Scientist: The target is the N-terminal MTTase domain of RimO, the ribosomal protein uS12 methylthiotransferase, from Acidothermus cellulolyticus.

Target sequence: RTVRLIRLGCARNDVDAEELAARLVDAGWRLTEAPSADVTVVNTCGFIEAAKQESIDTLLEAADGSTRVVAVGCLAERYGAALADAMPEATILSFDDYPVIAQRLEDVLA

Starting nanobody sequence: DVQLVESGGGLVQPGGSLRLSCVASGFVFILYRMGWVRQAPGKGLEWVSEINLRRNIYYADSVKGRFAISRDNAKNTLYLQMNRLKPEDTAVYYCARGERRRPFFPYAGQGTQVTVSS

Computed backbone of the complex, before any changes:
């Protein structure tokens, strides 16, 4: 199973992305840069308007492809249910999901 | 609650211009498809223009080349620049909120009157 991790925004997201990557690799996922990955995880940023727009554009671009889309990070946390309602094809996870990210991604593919 | 408040309507001579504004609240504006619909006296609703989350823009043939829709996501505001106005553009103009994958606008504001007359 392959996963693409897209990091958006600040240095805090870079630290979170390293943690997510480590957990996924430990659970047997292969990291890839390919747009055709089984799952694409977008680590969103909502701090400024440009980062919000970049996060939304990235999610929409991924959702147009054949990959399963998962949103995490600040924008996903802040908007939560509103983002899920606007993009029903994407799975929205909270910071509370990070310790069990591998299981959540398995659930997305089941 | 979803609120859409239009402004900028008025009386203008044929060939004139108006800029409509719509301030949105009660929802996460950047996530929604937005548009303008109008209702001329004694007629049904007519779709005028829309702009989606990716900022793709669409116009009814009757206004193409004369109207320009835009959005300022930082200000939660939708705009309609109307140029070269004609008497047949006389209508109440409603700001409308749609959803990404639906052709329908379930939410609209109170409207602003545009009258194009000599």
């Amino acid at each position: 199973r392959t996963v693409r991790l897209i990091r958006l925004g600040c240095a805090r997201n870079d630290v979170d992305a390293e943690e997510l990557a480590a957990r996924l690799v430990d659970a047997g996922w292969r990291l890839t840069e390919a747009p055709s990955a089984d799952v694409t995880v977008v680590n969103t940023c909502g701090f400024i308007e440009a980062a919000k727009q970049e996060s939304i554009d990235t999610l929409l671009e991924a959702a147009d492809g054949s990959t399963r889309v998962v949103a995490v990070g600040c924008l996903a946390e802040r908007y939560g249910a509103a983002l899920a309602d606007a993009m029903p094809e994407a799975t929205i996870l909270s910071f509370d999901d990070y310790p069990v990210i591998a299981q959540r991604l398995e659930d997305v593919l089941a | 609650d979803v609120q859409l408040v239009e402004s900028g309507g008025g009386l203008v001579q044929p060939g004139g211009s108006l800029r409509l504004s719509c301030v949105a609240s009660g929802f996460v504006f950047i996530l929604y498809r937005m548009g303008w619909v109008r209702q001329a006296p004694g007629k049904g609703l007519e779709w005028v223009s829309e702009i989606n989350l990716r900022r793709n823009i669409y116009y009814a043939d009757s206004v193409k080349g004369r109207f320009a829709i835009s959005r300022d996501n930082a200000k939660n505001t939708l705009y309609l620049q109307m140029n070269r106005l004609k008497p047949e553009d006389t209508a109440v103009y409603y700001c409308a909120r749609g959803e990404r994958r639906r052709p329908f606008f379930p939410y609209a504001g109170q409207g602003t009157q545009v009258t194009v007359s000599s």

Colleague: However plausible, the structures and binding effects here are all predictions, not measurements.

Scientist: The first step makes R100F and R101S in the binder's CDR3 loop, numbering sequentially along each chain. What happens?

Colleague: The modelled interface deteriorates sharply, so the starting design remains the baseline. Both arginines form salt bridges with target E89, and R100 also rests against target L60 and hydrogen-bonds to the backbone of A86. Neither replacement is charged, which may matter beside E89. But the variant has no reliable placement on the target, and the two effects can't be separated.

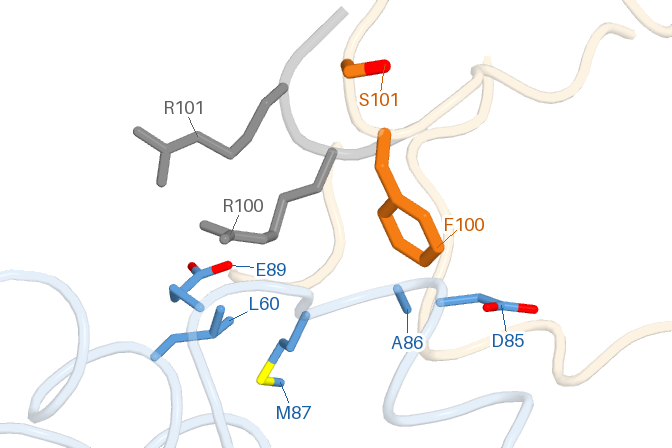
R100F and R101S are laid onto the earlier pose, with old side chains gray, new ones orange, and target L60, D85, A86, M87 and E89 blue. Dashes in these pictures mark polar contacts in a single prediction; only those that persist from model to model count as bonds in the text.

Scientist: What about I30F, in CDR1?

Colleague: That substitution is computed to be favorable and enters the baseline. Isoleucine touches target K52 and I56. Phenylalanine keeps those contacts and also reaches L75 and Y79, so the larger ring probably covers more of this mostly hydrophobic patch.

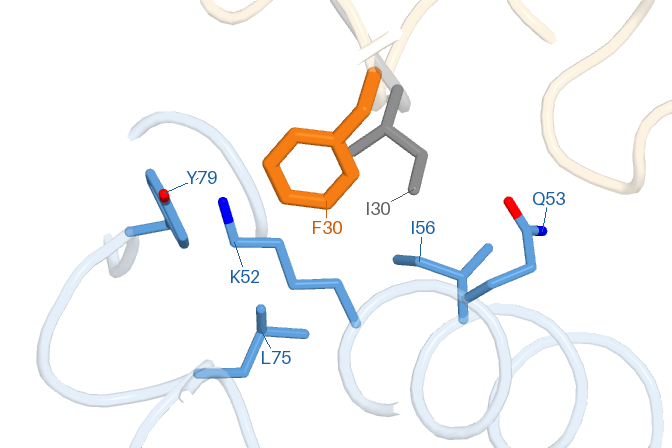
I30F is shown with target K52, Q53, I56, L75 and Y79.

Scientist: And F30A together with L53V, in CDR2?

Colleague: The pair is predicted to bind far more weakly and is dropped. Alanine removes the ring at position 30. Valine shortens binder L53, which lies against target I56 and L60 while its backbone hydrogen-bonds to Q53. Lost hydrophobic contact is a reasonable guess, though the new pose is too uncertain to confirm it.

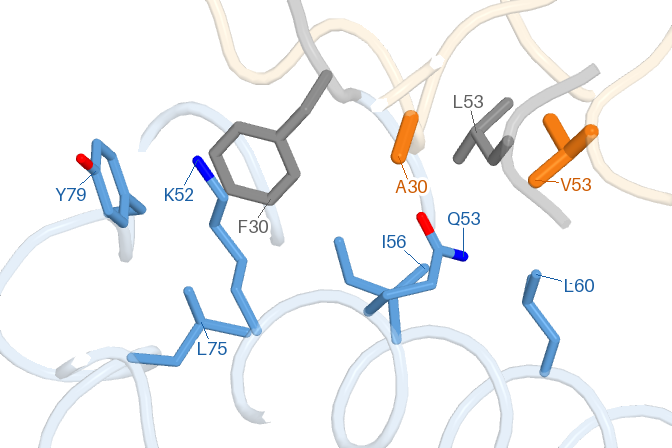
F30A and L53V appear beside target K52, Q53, I56, L60, L75 and Y79.

Scientist: How does the binder fare with L31I in CDR1, plus R100K?

Colleague: This step is computed to be strongly unfavorable, and the baseline stands. Binder L31 nestles among target I56, A82, L83 and A86, and isoleucine branches differently. Lysine keeps the charge of R100 but lacks its guanidinium group, which can donate hydrogen bonds in several directions. Either change could be responsible, and no dependable pose emerges.

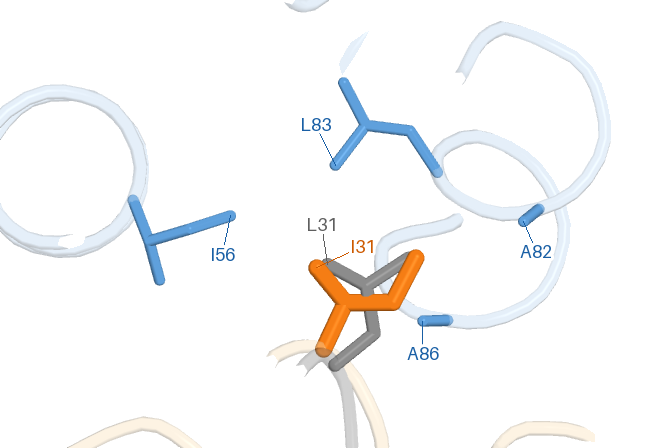
L31I is drawn among target I56, A82, L83 and A86.

Scientist: What does R102S do in CDR3?

Colleague: Predicted binding is essentially unchanged, so the baseline keeps its arginine. Neither residue makes a lasting contact with the target, which probably explains why the charge is dispensable.

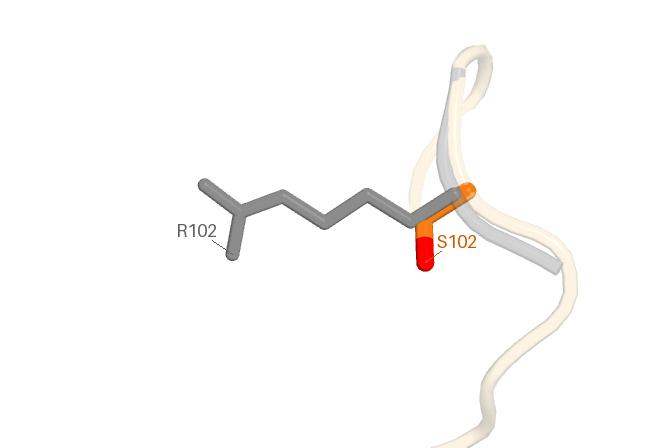
R102S is shown, with no target residue near enough to draw.

Scientist: And R54L, in CDR2?

Colleague: The modelled interface deteriorates badly, and the substitution is discarded. Binder R54 forms a salt bridge with target D57 and leans on L60. Leucine could offer nonpolar contact, but it can't pair with an acid. That suggests the charge matters, although the variant can't be placed with confidence.

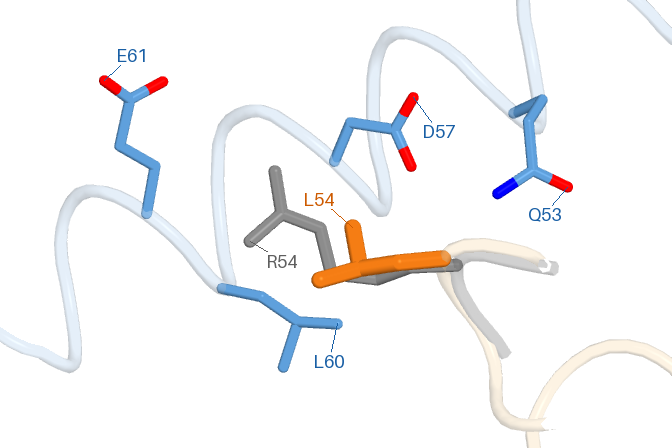
R54L appears with target Q53, D57, L60 and E61.

Scientist: Back in CDR1, what comes of Y32K?

Colleague: It is predicted to bind more tightly and becomes the baseline, with F30 retained. Neither tyrosine nor lysine touches the target consistently, so the contacts don't explain the gain.

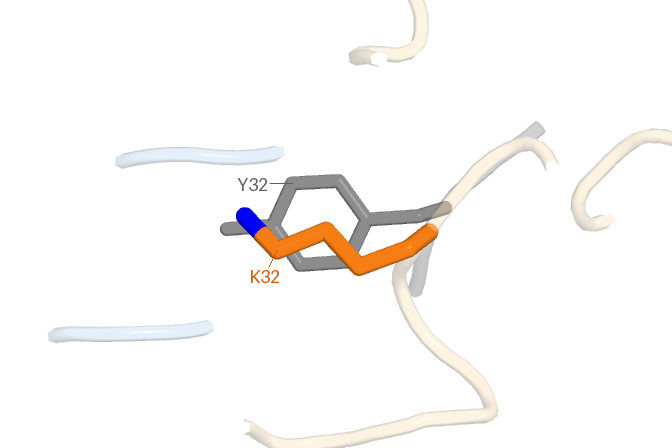
Y32K is shown, with no target residue within drawing distance.

Scientist: Suppose the binder takes R55G in CDR2.

Colleague: That is computed to be unfavorable and isn't kept. Arginine lies along target Q53 and hydrogen-bonds to it, while glycine makes no steady contact and may also loosen the loop. Elsewhere, binder R101 leaves target P88 for a salt bridge with E89, apparently without making up the loss.

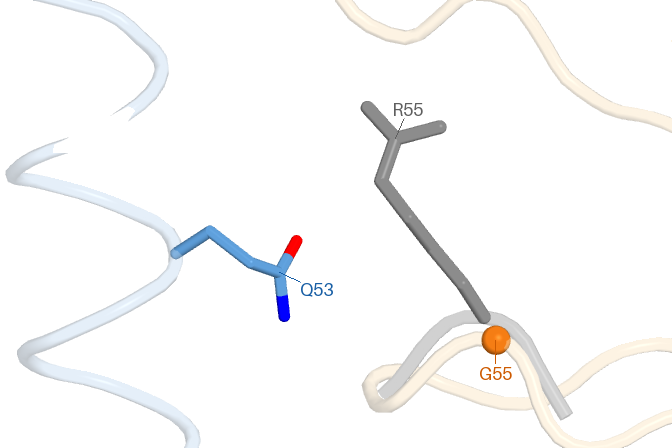
R55G is drawn next to target Q53.

Scientist: What about R101S by itself?

Colleague: The modelled interface is about as good as before, and the baseline stays. Serine gives up the arginine's contact with target P88 at little apparent cost. This hints that R100F was the damaging substitution in the first step, though R101 had a different partner there, target E89.

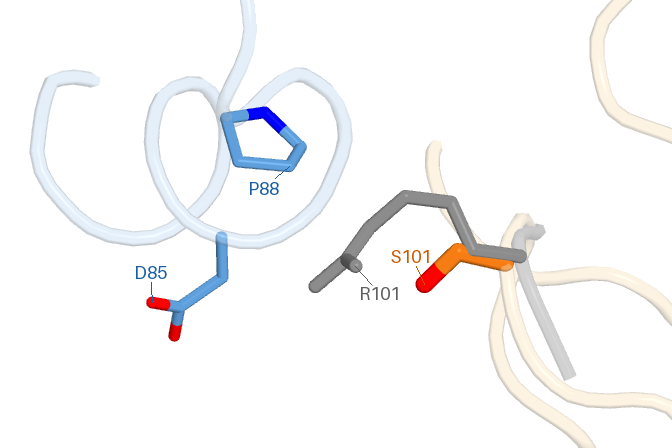
R101S is shown near target D85 and P88.

Scientist: How does an aromatic residue do in CDR2, with R54Y?

Colleague: The variant is predicted to bind much more weakly, so arginine stays. In this baseline it forms salt bridges with target D57 and E61 and touches L60. Tyrosine, like leucine, yields no trustworthy pose. Both are uncharged, which strengthens the inference that this acidic stretch of helix favors a positive partner.

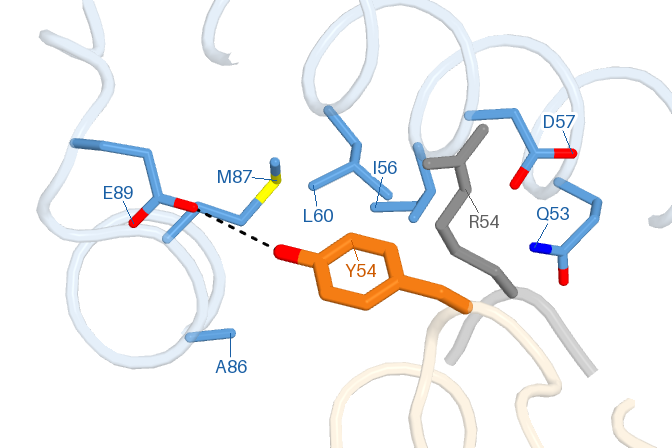
R54Y appears with target Q53, I56, D57, L60, A86, M87 and E89.

Scientist: And L31I on its own?

Colleague: It is computed to be highly unfavorable, and leucine is retained. Isoleucine still meets target I56, A82 and A86 but loses L83, while binder L53 gains contact with target I56 and L60. Since the side chains are isomers, shape is the likely cause: branching next to the backbone may fit poorly here. L31I could thus account for the earlier loss with R100K, leaving the lysine's effect unknown.

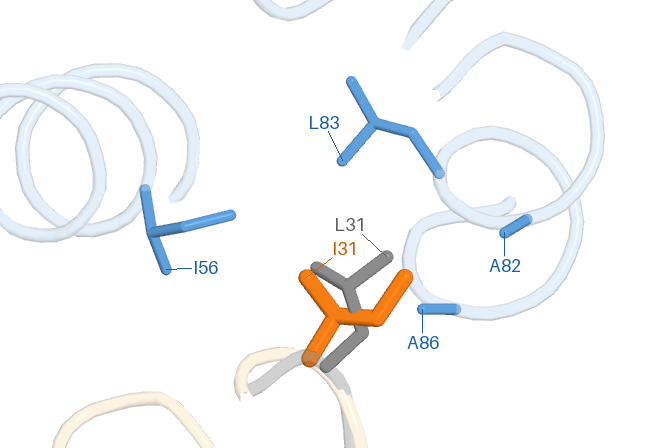
L31I is shown against target I56, A82, L83 and A86.

Scientist: What follows from F30W in the binder?

Colleague: The modelled interface deteriorates steeply, so phenylalanine stays. Both rings touch target K52, I56, L75 and Y79, so the contacts alone give no explanation. Tryptophan may be too bulky to sit comfortably among them.

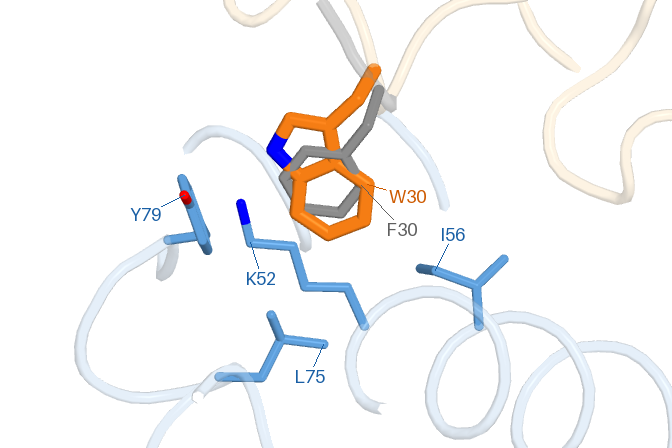
F30W is drawn with target K52, I56, L75 and Y79.

Scientist: The next step combines F30V and R55H. How does it go?

Colleague: It is predicted to bind far more weakly, and neither is kept. Valine retains only target I56, losing K52, L75 and Y79. Histidine still hydrogen-bonds to target Q53 but no longer rests against it. Binder R54 also trades target D57 for D64, and binder R101 moves from P88 to E89. The lost ring is a plausible cause, but this step doesn't isolate it.

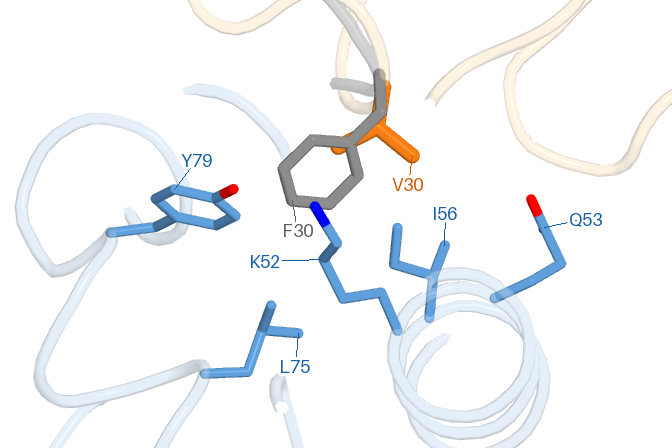
F30V appears among target K52, Q53, I56, L75 and Y79.

Scientist: What about R55L with R102S?

Colleague: The modelled interface improves, and both join the baseline. Leucine gives up the hydrogen bond to target Q53 but stays packed against it, while position 102 still has no stable contact. R102S alone made little difference on an earlier baseline, so R55L is the likelier contributor, though it isn't tested alone. Covering Q53 may matter more than hydrogen-bonding to it.

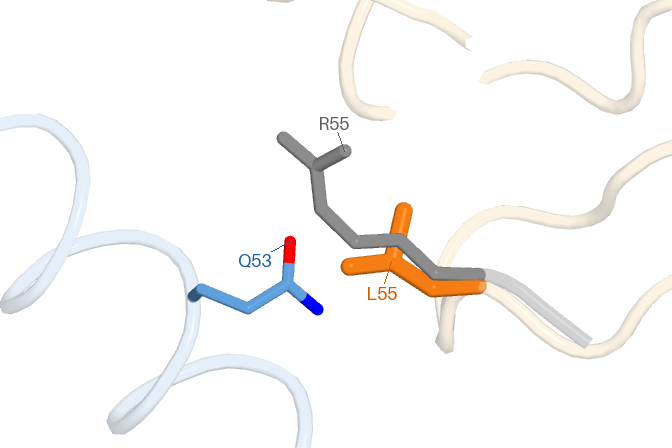
R55L is shown beside target Q53.

Scientist: And L31M with R100Y?

Colleague: Together they are computed to be unfavorable, so the baseline holds. Methionine keeps target I56, A82 and L83 and adds L75. Tyrosine still touches target L60 but loses the hydrogen bond to the A86 backbone and the salt bridge with E89. Meanwhile binder L53 gains target I56 and L60, and binder R101 loses P88. The missing polar bonds may outweigh the added packing, but methionine could share the blame.

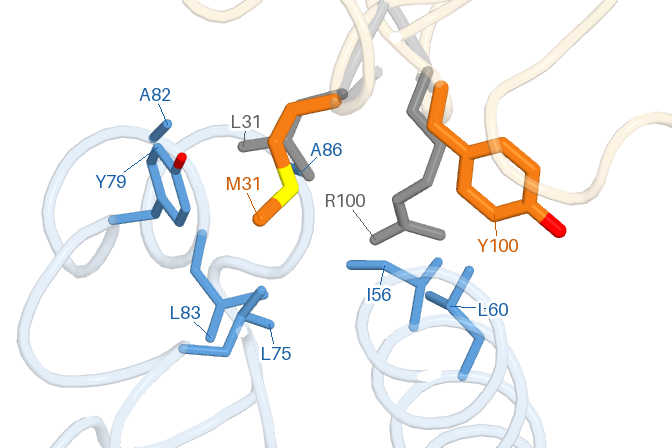
L31M and R100Y are drawn with target I56, L60, L75, Y79, A82, L83 and A86.

Scientist: What does L55G do to the binder?

Colleague: It is predicted to bind more weakly, and leucine stays. Contact with target Q53 disappears, as it did when glycine replaced arginine. Both results suggest that a side chain is useful here, whether for packing or for steadying the loop.

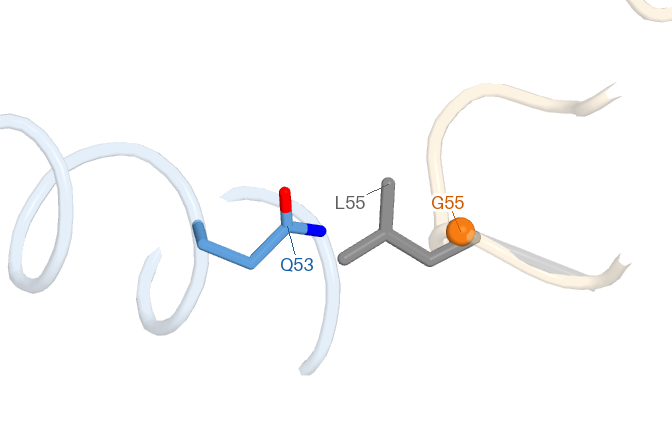
L55G appears next to target Q53.

Scientist: Which design comes out best overall?

Colleague: The one carrying I30F, Y32K, R55L and R102S. It is predicted to bind much more tightly than the start, with moderate confidence in the modelled interface.

Its sequence is: DVQLVESGGGLVQPGGSLRLSCVASGFVFFLKRMGWVRQAPGKGLEWVSEINLRLNIYYADSVKGRFAISRDNAKNTLYLQMNRLKPEDTAVYYCARGERRSPFFPYAGQGTQVTVSS

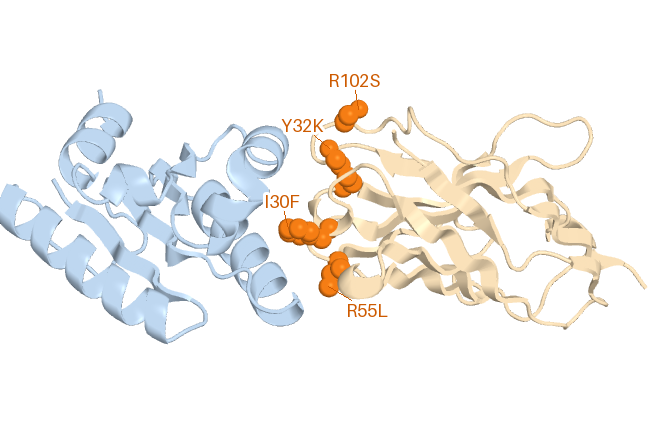
The whole final complex is shown with the target pale blue, the binder pale orange, and side chains that differ from the start as orange spheres.

Scientist: So what does this target want from a binder?

Colleague: The predictions favor closely fitted hydrophobic side chains in CDR1: phenylalanine at 30 against target K52, I56, L75 and Y79, and leucine at 31 against I56, A82 and L83. Around these they favor arginine at 54, facing target D57 and E61. Arginine at 100, engaging target E89 and the A86 backbone, also looks worth keeping, though it is never changed alone. Leucine at 55 appears to suit target Q53, and lysine at 32 helps for no visible reason.

Binder V28, L53 and A74 add contacts whose separate worth is untested, as is the cost of binder E99 lying near the like-charged target D85. Positions 101 and 102 tolerate serine. The predictions disfavor tryptophan at 30, isoleucine at 31, leucine or tyrosine at 54, and glycine at 55. Small residues at 30 also look poor, though that evidence comes only from paired substitutions.